# An antibody Fv against a Deinococcus PadR-like regulator

The surface covered by this antibody Fv centres on a loop of aspartate, histidine and aromatic residues, bordered by helices and a strand. It belongs to a PadR-like family transcriptional regulator from Deinococcus. Every structure and binding outcome described here is predicted by computation rather than measured.

Target sequence: MPPRMTPQTIAVLLALAQDFDHDHYGFDLLRQTGLQSGTVYPALIRLETHGLVRHFWEEIDPTQAGRPRRRLYRLTASGIELARQLQGRQTGQGVGALA

Starting design: VH: EVQLVQSGPELKKPGASVKVSCKASGYTSTIYIMNWVRQAPGQGLEWMGWIRVHNGKPTYADDFKGRFVFSLDTSVSTAYLQISSLKAEDTAVYYCERYFRSSNWGQGTLVTVSS VL: DIQVTQSPSSLSASVGDRVTITCITSTDTVSFVNWYQQKPGKVPKLLISGLNKLQPGVPSRFSGSGSGTDFTLTISSLQPEDVATYYCLQRSPTLYTFGQGTKVEIK

Here is the predicted structure of the unmutated complex.
């Protein structure tokens, strides 16, 4: 049973799905979606709680890099499948479907 | 603008090794993957595998496990493909391809393996 | 092992014709399909990613569709500059696979 999805949560999911084979910083998802951090990070938590996203830490040495490690995010297999389903529906609605 | 510049053509004998370089420029993030793609003369494209730039972890297609090694030197923004124990059937153009939302291809490196 | 079969392997059509190229995967596991164009003597170029996302600068006559194991690239009105070999790429979390290619020519 798929989780309840707001338009903003769907936007985050689809942004991850466009590049499902990459690891994503949360701040890149802000730029990619145009959403604020107060929206993107709760959406990531919701997606992770439902097993659709996984996070992990960068493999850097913070002392050598001169900064703390950042979280990275990637879709799970279930997340990719849901994104495929939603991408088909969203594209099928056509431009301006919200009007 | 993202650019990928590969090393020049190589002529090798069977049993030798070759190292193809792919230097990336115009890119400020390390979250992309670098694909390696082979195209033998007159043949189609063949995906060899990728390397994740931010952690240097490679993934190889089954047919490319063994003699093919992907690596990075992040200090000079360069990815490498090393092929050991070269065989005649390794004769091909080898492409690097950066994929992150869009696709950028290196110009290709012809490796010729002949006696 | 995921196999990807394109059909036809080659085709010849007239300027203005609608052209379709089919890409069939061996499993219905989750994957996205990219479409690439390679003109003679040139490096490949990404046309469509993710299923149906047209890349910037690619003419709107190109479109992608499909679901499950069946995916299609359509050229709505073939133009002389579309002479090329077209490849689908199946993308999955663990591996990529190219189709064998479809050579498109003008009659």
């Amino acid at each position: 049973m798929p989780p309840r999805m707001t338009p903003q949560t769907i936007a985050v999911l689809l942004a991850l799905a466009q590049d499902f084979d990459h690891d994503h910083y949360g701040f890149d998802l802000l730029r990619q979606t145009g959403l604020q951090s107060g929206t993107v990070y709760p959406a990531l938590i919701r997606l992770e709680t439902h097993g659709l996203v996984r996070h992990f830490w960068e493999e850097i040495d913070p002392t050598q890099a001169g900064r703390p490690r950042r979280r990275l995010y990637r879709l799970t297999a279930s997340g990719i499948e849901l994104a495929r389903q939603l991408q088909g529906r969203q594209t099928g609605q056509g431009v301006g479907a919200l009007a | 603008e993202v650019q990928l510049v590969q090393s020049g053509p190589e002529l090798k004998k069977p049993g030798a090794s070759v190292k193809v370089s792919c230097k990336a420029s115009g890119y400020t993030s390390t979250i992309y993957i670098m694909n390696w793609v082979r195209q033998a003369p007159g043949q189609g494209l063949e995906w060899m595998g990728w390397i994740r730039v931010h952690n240097g972890k490679p993934t190889y297609a089954d047919d490319f496990k063994g003699r093919f090694v992907f690596s990075l030197d992040t200090s000079v923004s360069t990815a490498y493909l090393q092929i050991s124990s070269l065989k005649a059937e390794d004769t091909a153009v080898y492409y690097c391809e950066r994929y992150f939302r869009s696709s950028n291809w290196g110009q290709g490196t012809l490796v010729t393996v002949s006696s | 092992d995921i196999q990807v079969t394109q059909s036809p392997s080659s085709l010849s059509a007239s300027v203005g014709d609608r052209v379709t190229i089919t890409c069939i995967t061996s499993t219905d596991t989750v994957s996205f399909v990219n479409w690439y164009q390679q003109k003679p003597g040139k490096v490949p170029k990404l046309l469509i990613s993710g299923l149906n996302k047209l890349q910037p600068g690619v003419p709107s006559r190109f479109s992608g569709s499909g679901s499950g194991t069946d995916f299609t690239l359509t050229i709505s009105s073939l133009q002389p500059e579309d002479v090329a070999t077209y490849y689908c790429l199946q993308r999955s979390p663990t591996l990529y696979t190219f189709g064998q290619g479809t050579k498109v020519e003008i009659k």

Numbering is sequential along each chain. Binder residues carry the label VH or VL, and unlabelled residues belong to the target. In the starting model, VH lies against the loop from Asp19 to Tyr25, while VL covers Phe20 and Asp21 and reaches the helical Ile80 and Arg84. Each variant is made from, and compared with, the template: the best design so far.

## 1. VH p.Tyr32Trp and VH p.Phe100Asp

Together, VH p.Tyr32Trp and VH p.Phe100Asp are expected to reduce affinity. In the template, VH Tyr32 of CDR-H1 only grazes His22, while VH Phe100 of CDR-H3 rests against Asp19 and His22. The variant cannot be placed reliably on the target. Replacing a ring with a carboxylate beside Asp19 could cost packing and add repulsion, although the bulkier tryptophan may also contribute.

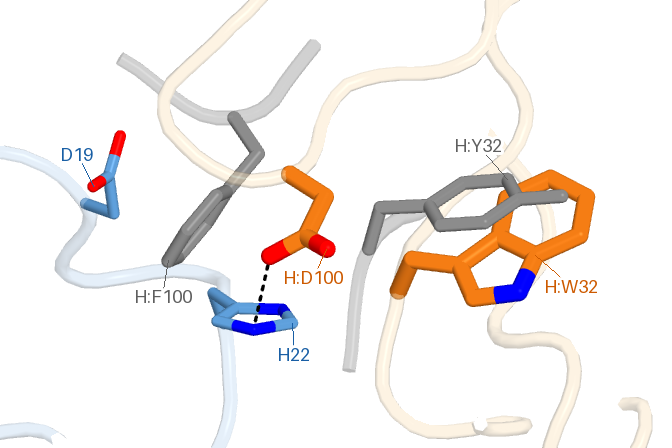
VH p.Phe100Asp and VH p.Tyr32Trp, with old side chains in gray, new ones in orange, and target Asp19 and His22 in blue. Throughout, dashed lines are the polar contacts of just the one model drawn; the text goes by what most predictions agree on, which may be fewer bonds.

## 2. VL p.Ser31Gly and VL p.Arg91Leu

With VL p.Ser31Gly and VL p.Arg91Leu, predicted binding is much weaker. VL Ser31 of CDR-L1 merely brushes Arg84, but VL Arg91 of CDR-L3 forms a salt bridge with Asp21, lies against Phe20 and hydrogen-bonds to the Gln18 backbone. No dependable binding geometry emerges. Leucine's inability to make those polar contacts is a likely cause, though glycine may also loosen its loop.

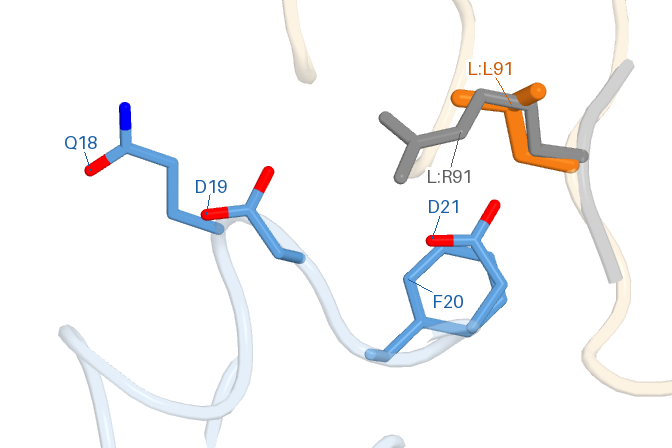
VL p.Arg91Leu, laid onto the template's pose, with target Gln18, Phe20 and Asp21.

## 3. VL p.Gly50Pro and VL p.Arg91Asp

The variant carrying VL p.Gly50Pro and VL p.Arg91Asp scores below the template. The binder sits differently: VL Pro50 in CDR-L2 meets Phe27 and Arg70, whereas glycine has no consistent partner. VL Asp91 gives up the arginine's contacts and only skims Arg31. Charge reversal beside Asp21 plausibly disfavors the original arrangement, but its effect cannot be separated from the proline's.

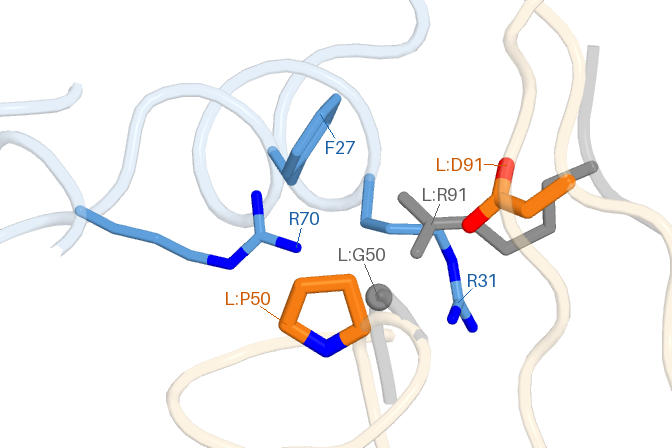
VL p.Arg91Asp and VL p.Gly50Pro with target Phe27, Arg31 and Arg70, the old binder laid onto the new pose.

## 4. VH p.His54Arg

VH p.His54Arg leaves predicted binding about the same. In CDR-H2, the histidine touches and hydrogen-bonds to Asp23. Arginine makes a salt bridge there and reaches Phe56, but approaches the positive Arg74. The binder shifts, gaining a backbone hydrogen bond between VH Ile31 and Asp23 while losing some contact with His22. These effects appear to cancel, and the template stays.

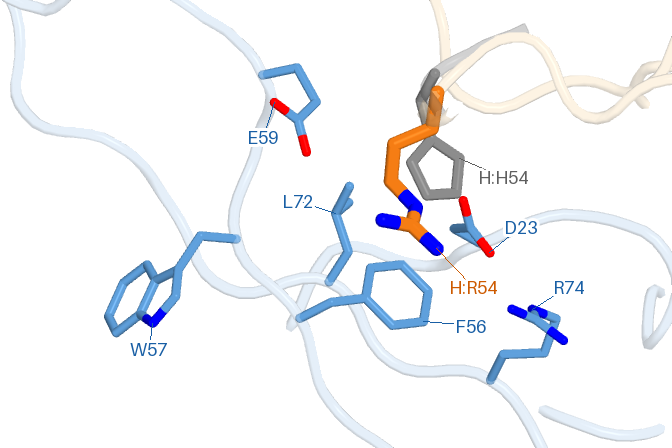
VH p.His54Arg with target Asp23, Phe56 and Arg74, the old binder laid onto the new pose.

## 5. VH p.Tyr99Lys

The VH p.Tyr99Lys variant scores about level with the template and is not kept. This CDR-H3 position trades ring packing against His22 for a salt bridge with Asp19, and VH Ile33 gains contact with Asp21. The hydrogen bond to His22 survives because it uses the binder's backbone, which may help explain the tolerance.

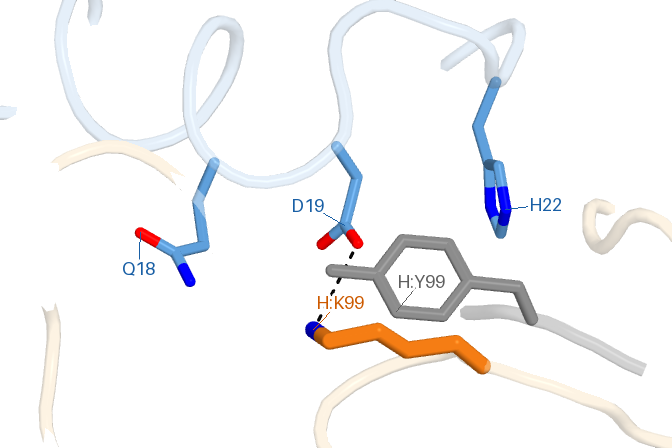
VH p.Tyr99Lys beside target Gln18, Asp19 and His22.

## 6. VL p.Tyr96Lys

VL p.Tyr96Lys is expected to have little effect on affinity. The CDR-L3 tyrosine lies against Asp21 and hydrogen-bonds to it; lysine substitutes a salt bridge, while VL Leu51 gains contacts with Gln18 and Gln87. Either a neutral donor or a cation seems to satisfy this carboxylate. The template keeps its tyrosine.

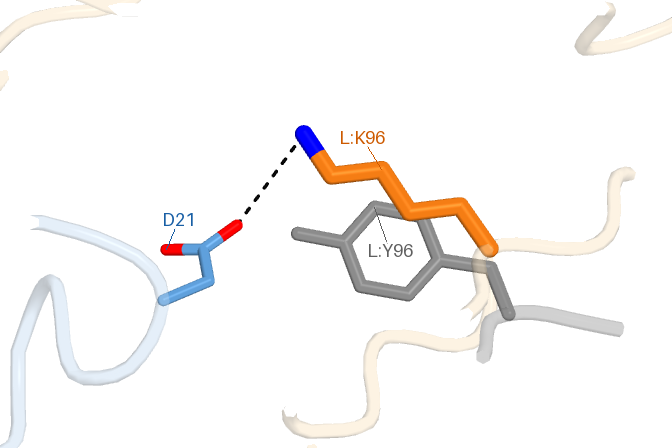
VL p.Tyr96Lys facing target Asp21.

## 7. VH p.Ile31Leu

After VH p.Ile31Leu, predicted binding is essentially unchanged. Both isomers rest against Tyr25 from CDR-H1, and leucine also reaches Leu72. The extra hydrophobic contact brings no evident benefit, and the change is not carried forward.

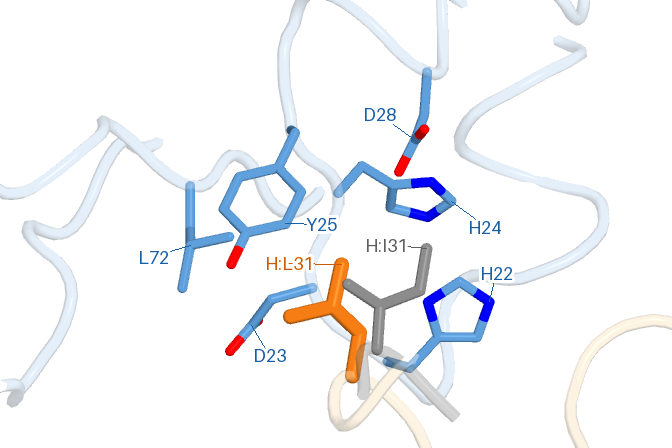
VH p.Ile31Leu near target Tyr25, Asp28 and Leu72.

## 8. VH p.Arg52Ile

VH p.Arg52Ile is predicted to diminish binding. The CDR-H2 arginine donates a hydrogen bond to the Asp21 backbone, despite lying near the like-charged Arg74. With isoleucine, the binder's placement becomes uncertain. The long polar side chain apparently contributes more than any repulsion costs.

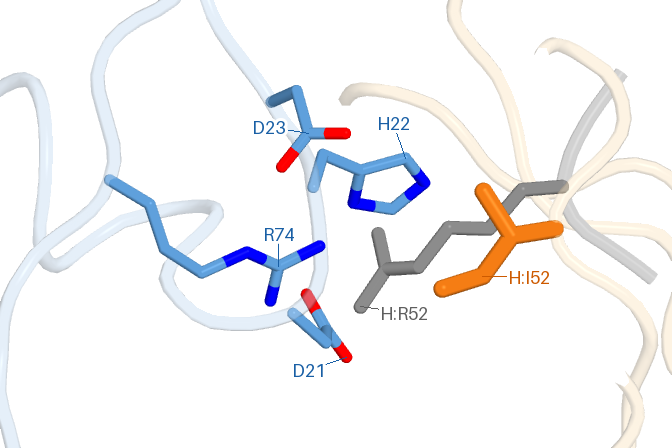
VH p.Arg52Ile with target Asp21, Asp23 and Arg74.

## 9. VH p.Tyr99Thr and VH p.Arg101Tyr

Combining VH p.Tyr99Thr with VH p.Arg101Tyr gives weaker predicted binding. In the template's CDR-H3, VH Tyr99 leans on His22, and VH Arg101 pairs with Asp19 and hydrogen-bonds to Gln32. The variant yields no trustworthy model of the complex. Threonine may pack less well, or a rigid ring may fit poorly beside Asp19; neither change is isolated.

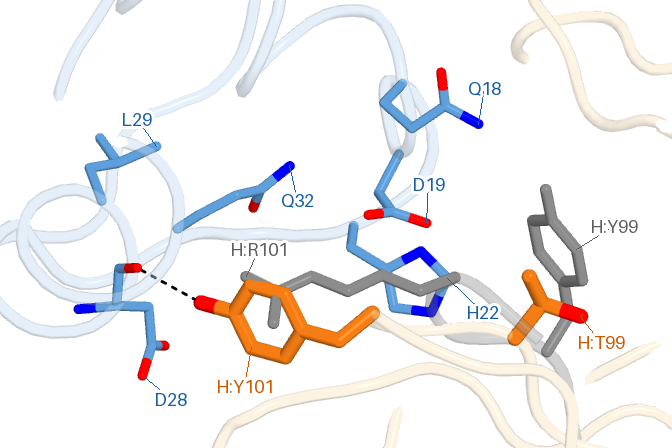
VH p.Arg101Tyr and VH p.Tyr99Thr near target Asp19, His22 and Gln32.

## 10. VL p.Ser92Asp

VL p.Ser92Asp is expected to reduce affinity. The CDR-L3 serine makes only glancing contact with Phe20, and the variant has no reliable docked position, so the contacts do not explain the loss. Added negative charge near the acidic target loop is one possibility.

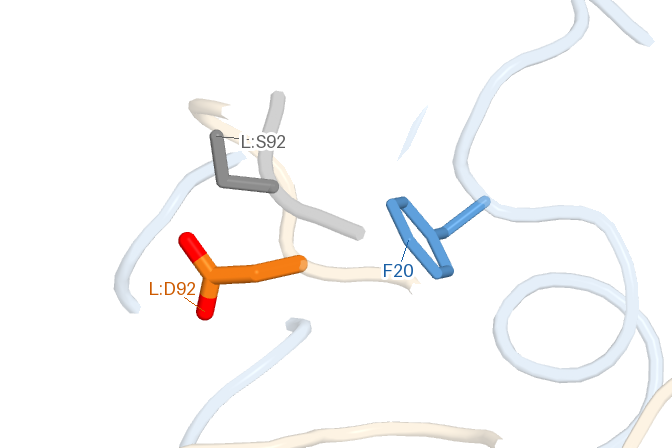
VL p.Ser92Asp beside target Phe20.

## 11. VH p.Ile31Ser and VL p.Tyr96Lys

VH p.Ile31Ser with VL p.Tyr96Lys scores about the same as the template, which is retained. VH Ser31 still touches Tyr25 and adds hydrogen bonds to Asp28 and the Asp23 backbone, while VL Lys96 again pairs with Asp21. Nearby, VH Ser29 bonds to Asp28 and VH Thr30 to Tyr25. However, VH Phe100 loses His22 and VL Pro93 loses Ile80, so lost packing may offset the polar gains.

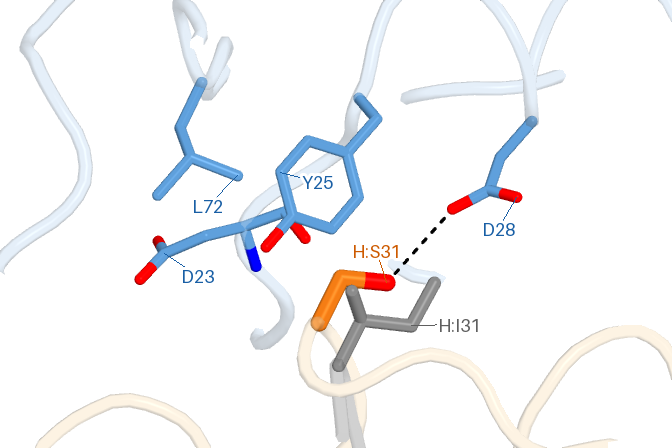
VH p.Ile31Ser with target Asp23, Tyr25, Asp28 and Leu72.

## 12. VH p.Arg101Ser

VH p.Arg101Ser is predicted to boost binding, and this variant becomes the template. The arginine's salt bridge with Asp19 and hydrogen bond to Gln32 give way to hydrogen bonds to Asp19 from both the serine's backbone and its hydroxyl. VL Pro93 loses contact with Ile80. A compact donor may hold the carboxylate at less cost than a long, flexible arginine that must be ordered and partly stripped of water.

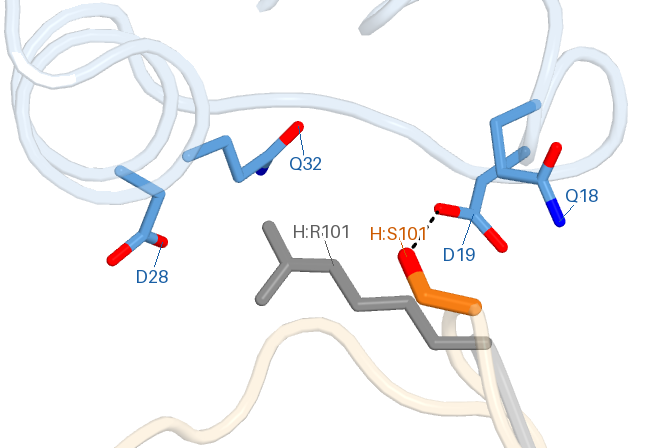
VH p.Arg101Ser near target Asp19 and Gln32.

## 13. VH p.Ile31Ser

Made alone on the new template, VH p.Ile31Ser is expected to enhance affinity and is carried forward. Isoleucine here presses against both Tyr25 and the charged Asp28. Serine keeps the former contact and offers the carboxylate a hydrogen bond, probably a better chemical match. VH Thr30 also bonds to Tyr25, VH His54 reaches Leu72 and VH Phe100 meets Asp28. The same change gives no net gain in variant 11, alongside VH Arg101 and VL Lys96, so its value seems to depend on context.

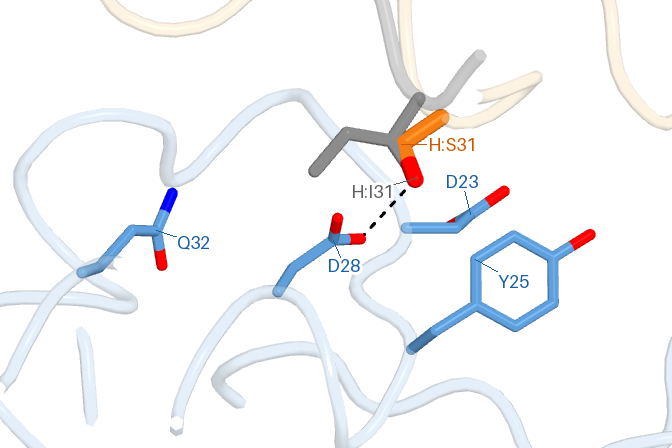
VH p.Ile31Ser with target Asp23, Tyr25, Asp28 and Gln32.

## 14. VH p.Phe100Ile and VL p.Lys53Arg

The pairing of VH p.Phe100Ile and VL p.Lys53Arg scores far below the template. VH Phe100 now spans Asp19, His22, His24 and Asp28, whereas isoleucine scarcely reaches Asp19 and His22. In CDR-L2, VL Arg53 keeps the lysine's contact with Gln18, adding a hydrogen bond to it and a salt bridge with Asp19. The binder shifts and, despite new bonds elsewhere, the side chains of VH Ser31 and VH Ser101 lose their bonds to Asp28 and Asp19. Removal of the broad ring is a plausible cause, though the arginine could also draw the binder aside.

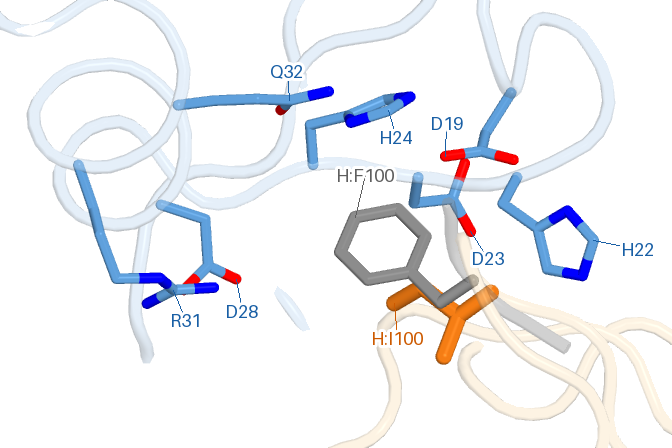
VH p.Phe100Ile among target Asp19, His22, His24 and Asp28.

## 15. VH p.His54Val

With VH p.His54Val, predicted binding is weaker. Histidine hydrogen-bonds to Asp23 and fits against it and Leu72; valine makes only marginal contact with these and with Tyr25, Glu58 and Ile60. Since arginine is tolerated on the starting template, the position appears to need enough reach and a donor for Asp23.

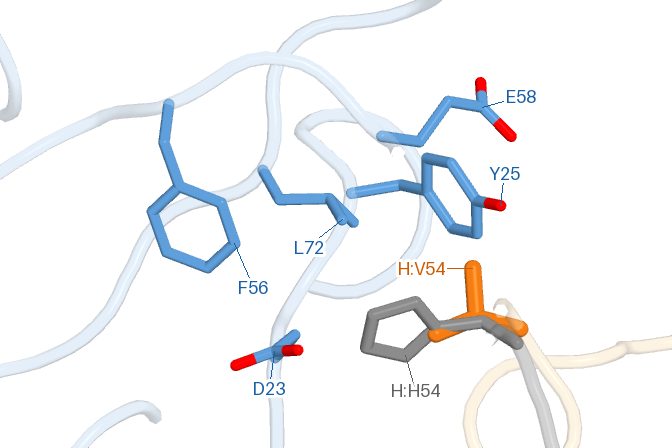
VH p.His54Val near target Asp23, Tyr25, Glu58 and Leu72.

## 16. VH p.Phe100Tyr and VL p.Gly50Thr

The variant with VH p.Phe100Tyr and VL p.Gly50Thr scores above the template and replaces it. Tyrosine preserves the phenylalanine's packing, extends it to Gln32 and hydrogen-bonds to His24 and Gln32. Threonine keeps the backbone bond to Gln18 that VL Gly50 now makes, and adds packing against Gln18 and Phe20. Elsewhere, VL Val30 gains Ile80, while some packing against Tyr25, Leu72 and Gln18 is lost. Both changes build on existing contacts, and either or both may supply the gain.

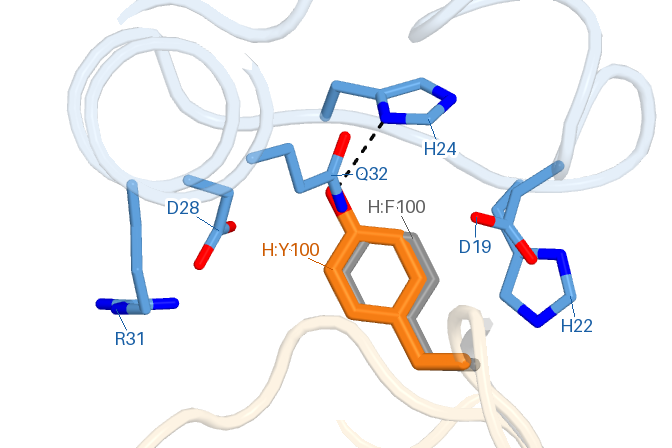
VH p.Phe100Tyr among target Asp19, His22, His24, Asp28 and Gln32.

## 17. VL p.Tyr96Asp

VL p.Tyr96Asp is predicted to diminish binding sharply. The tyrosine that touches and hydrogen-bonds to Asp21 is removed, and no convincing complex emerges. Because lysine is tolerated here in earlier variants, loss of the ring alone is an unlikely explanation. More probably, the short carboxylate deprives Asp21 of a partner and repels it.

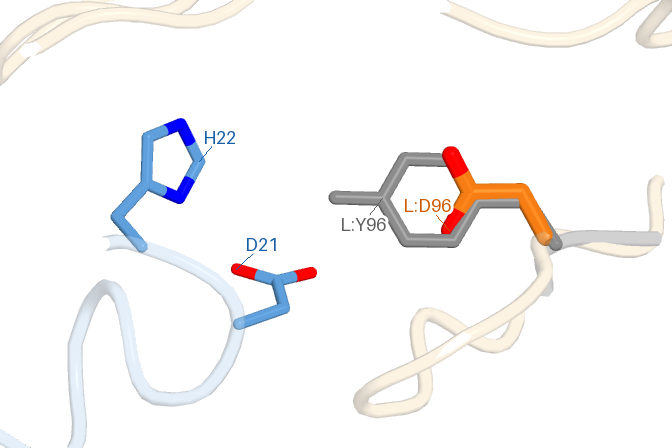
VL p.Tyr96Asp, laid onto the template's pose, with target Asp21 and His22.

## The resulting design

Variant 16 is the best design overall. It carries VH p.Ile31Ser, VH p.Phe100Tyr, VH p.Arg101Ser and VL p.Gly50Thr. Its predicted binding is much stronger than that of the starting design, and its interface is modelled with confidence.

Final design: VH: EVQLVQSGPELKKPGASVKVSCKASGYTSTSYIMNWVRQAPGQGLEWMGWIRVHNGKPTYADDFKGRFVFSLDTSVSTAYLQISSLKAEDTAVYYCERYYSSSNWGQGTLVTVSS VL: DIQVTQSPSSLSASVGDRVTITCITSTDTVSFVNWYQQKPGKVPKLLISTLNKLQPGVPSRFSGSGSGTDFTLTISSLQPEDVATYYCLQRSPTLYTFGQGTKVEIK

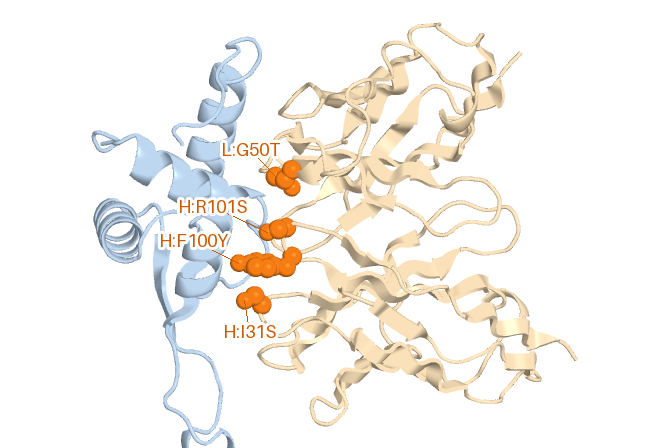
The final complex, with the target pale blue, the binder pale orange and side chains that differ from the start as orange spheres.

## What this target wants from a binder

The predictions favor well-placed hydrogen-bond donors around the target's aspartates. Small serines suit VH 101, facing Asp19, and VH 31, facing Asp28, at least in combination. Asp21 is held by VL Arg91 and VL Tyr96, with VH Arg52 at its backbone, and Asp23 accepts histidine or arginine at VH 54. Extra positive charge is not itself rewarded: new salt bridges from VH 54, VH 99 or VL 96 leave predicted binding about level.

For packing, the models favor an aromatic ring at VH 100 across His22 and His24, and cover for Phe20 from VL Phe32, VL Arg91 and VL Pro93. Tyrosine at VH 100 and threonine at VL 50 are favored as a pair.

The predictions argue against adding carboxylates near the acidic loop, most clearly at VL 96 and VL 92, and against replacing the donors at VH 52 and VH 54 with aliphatic side chains. Removing VL Arg91 or the ring at VH 100 is also disfavored, although that evidence comes only from paired changes.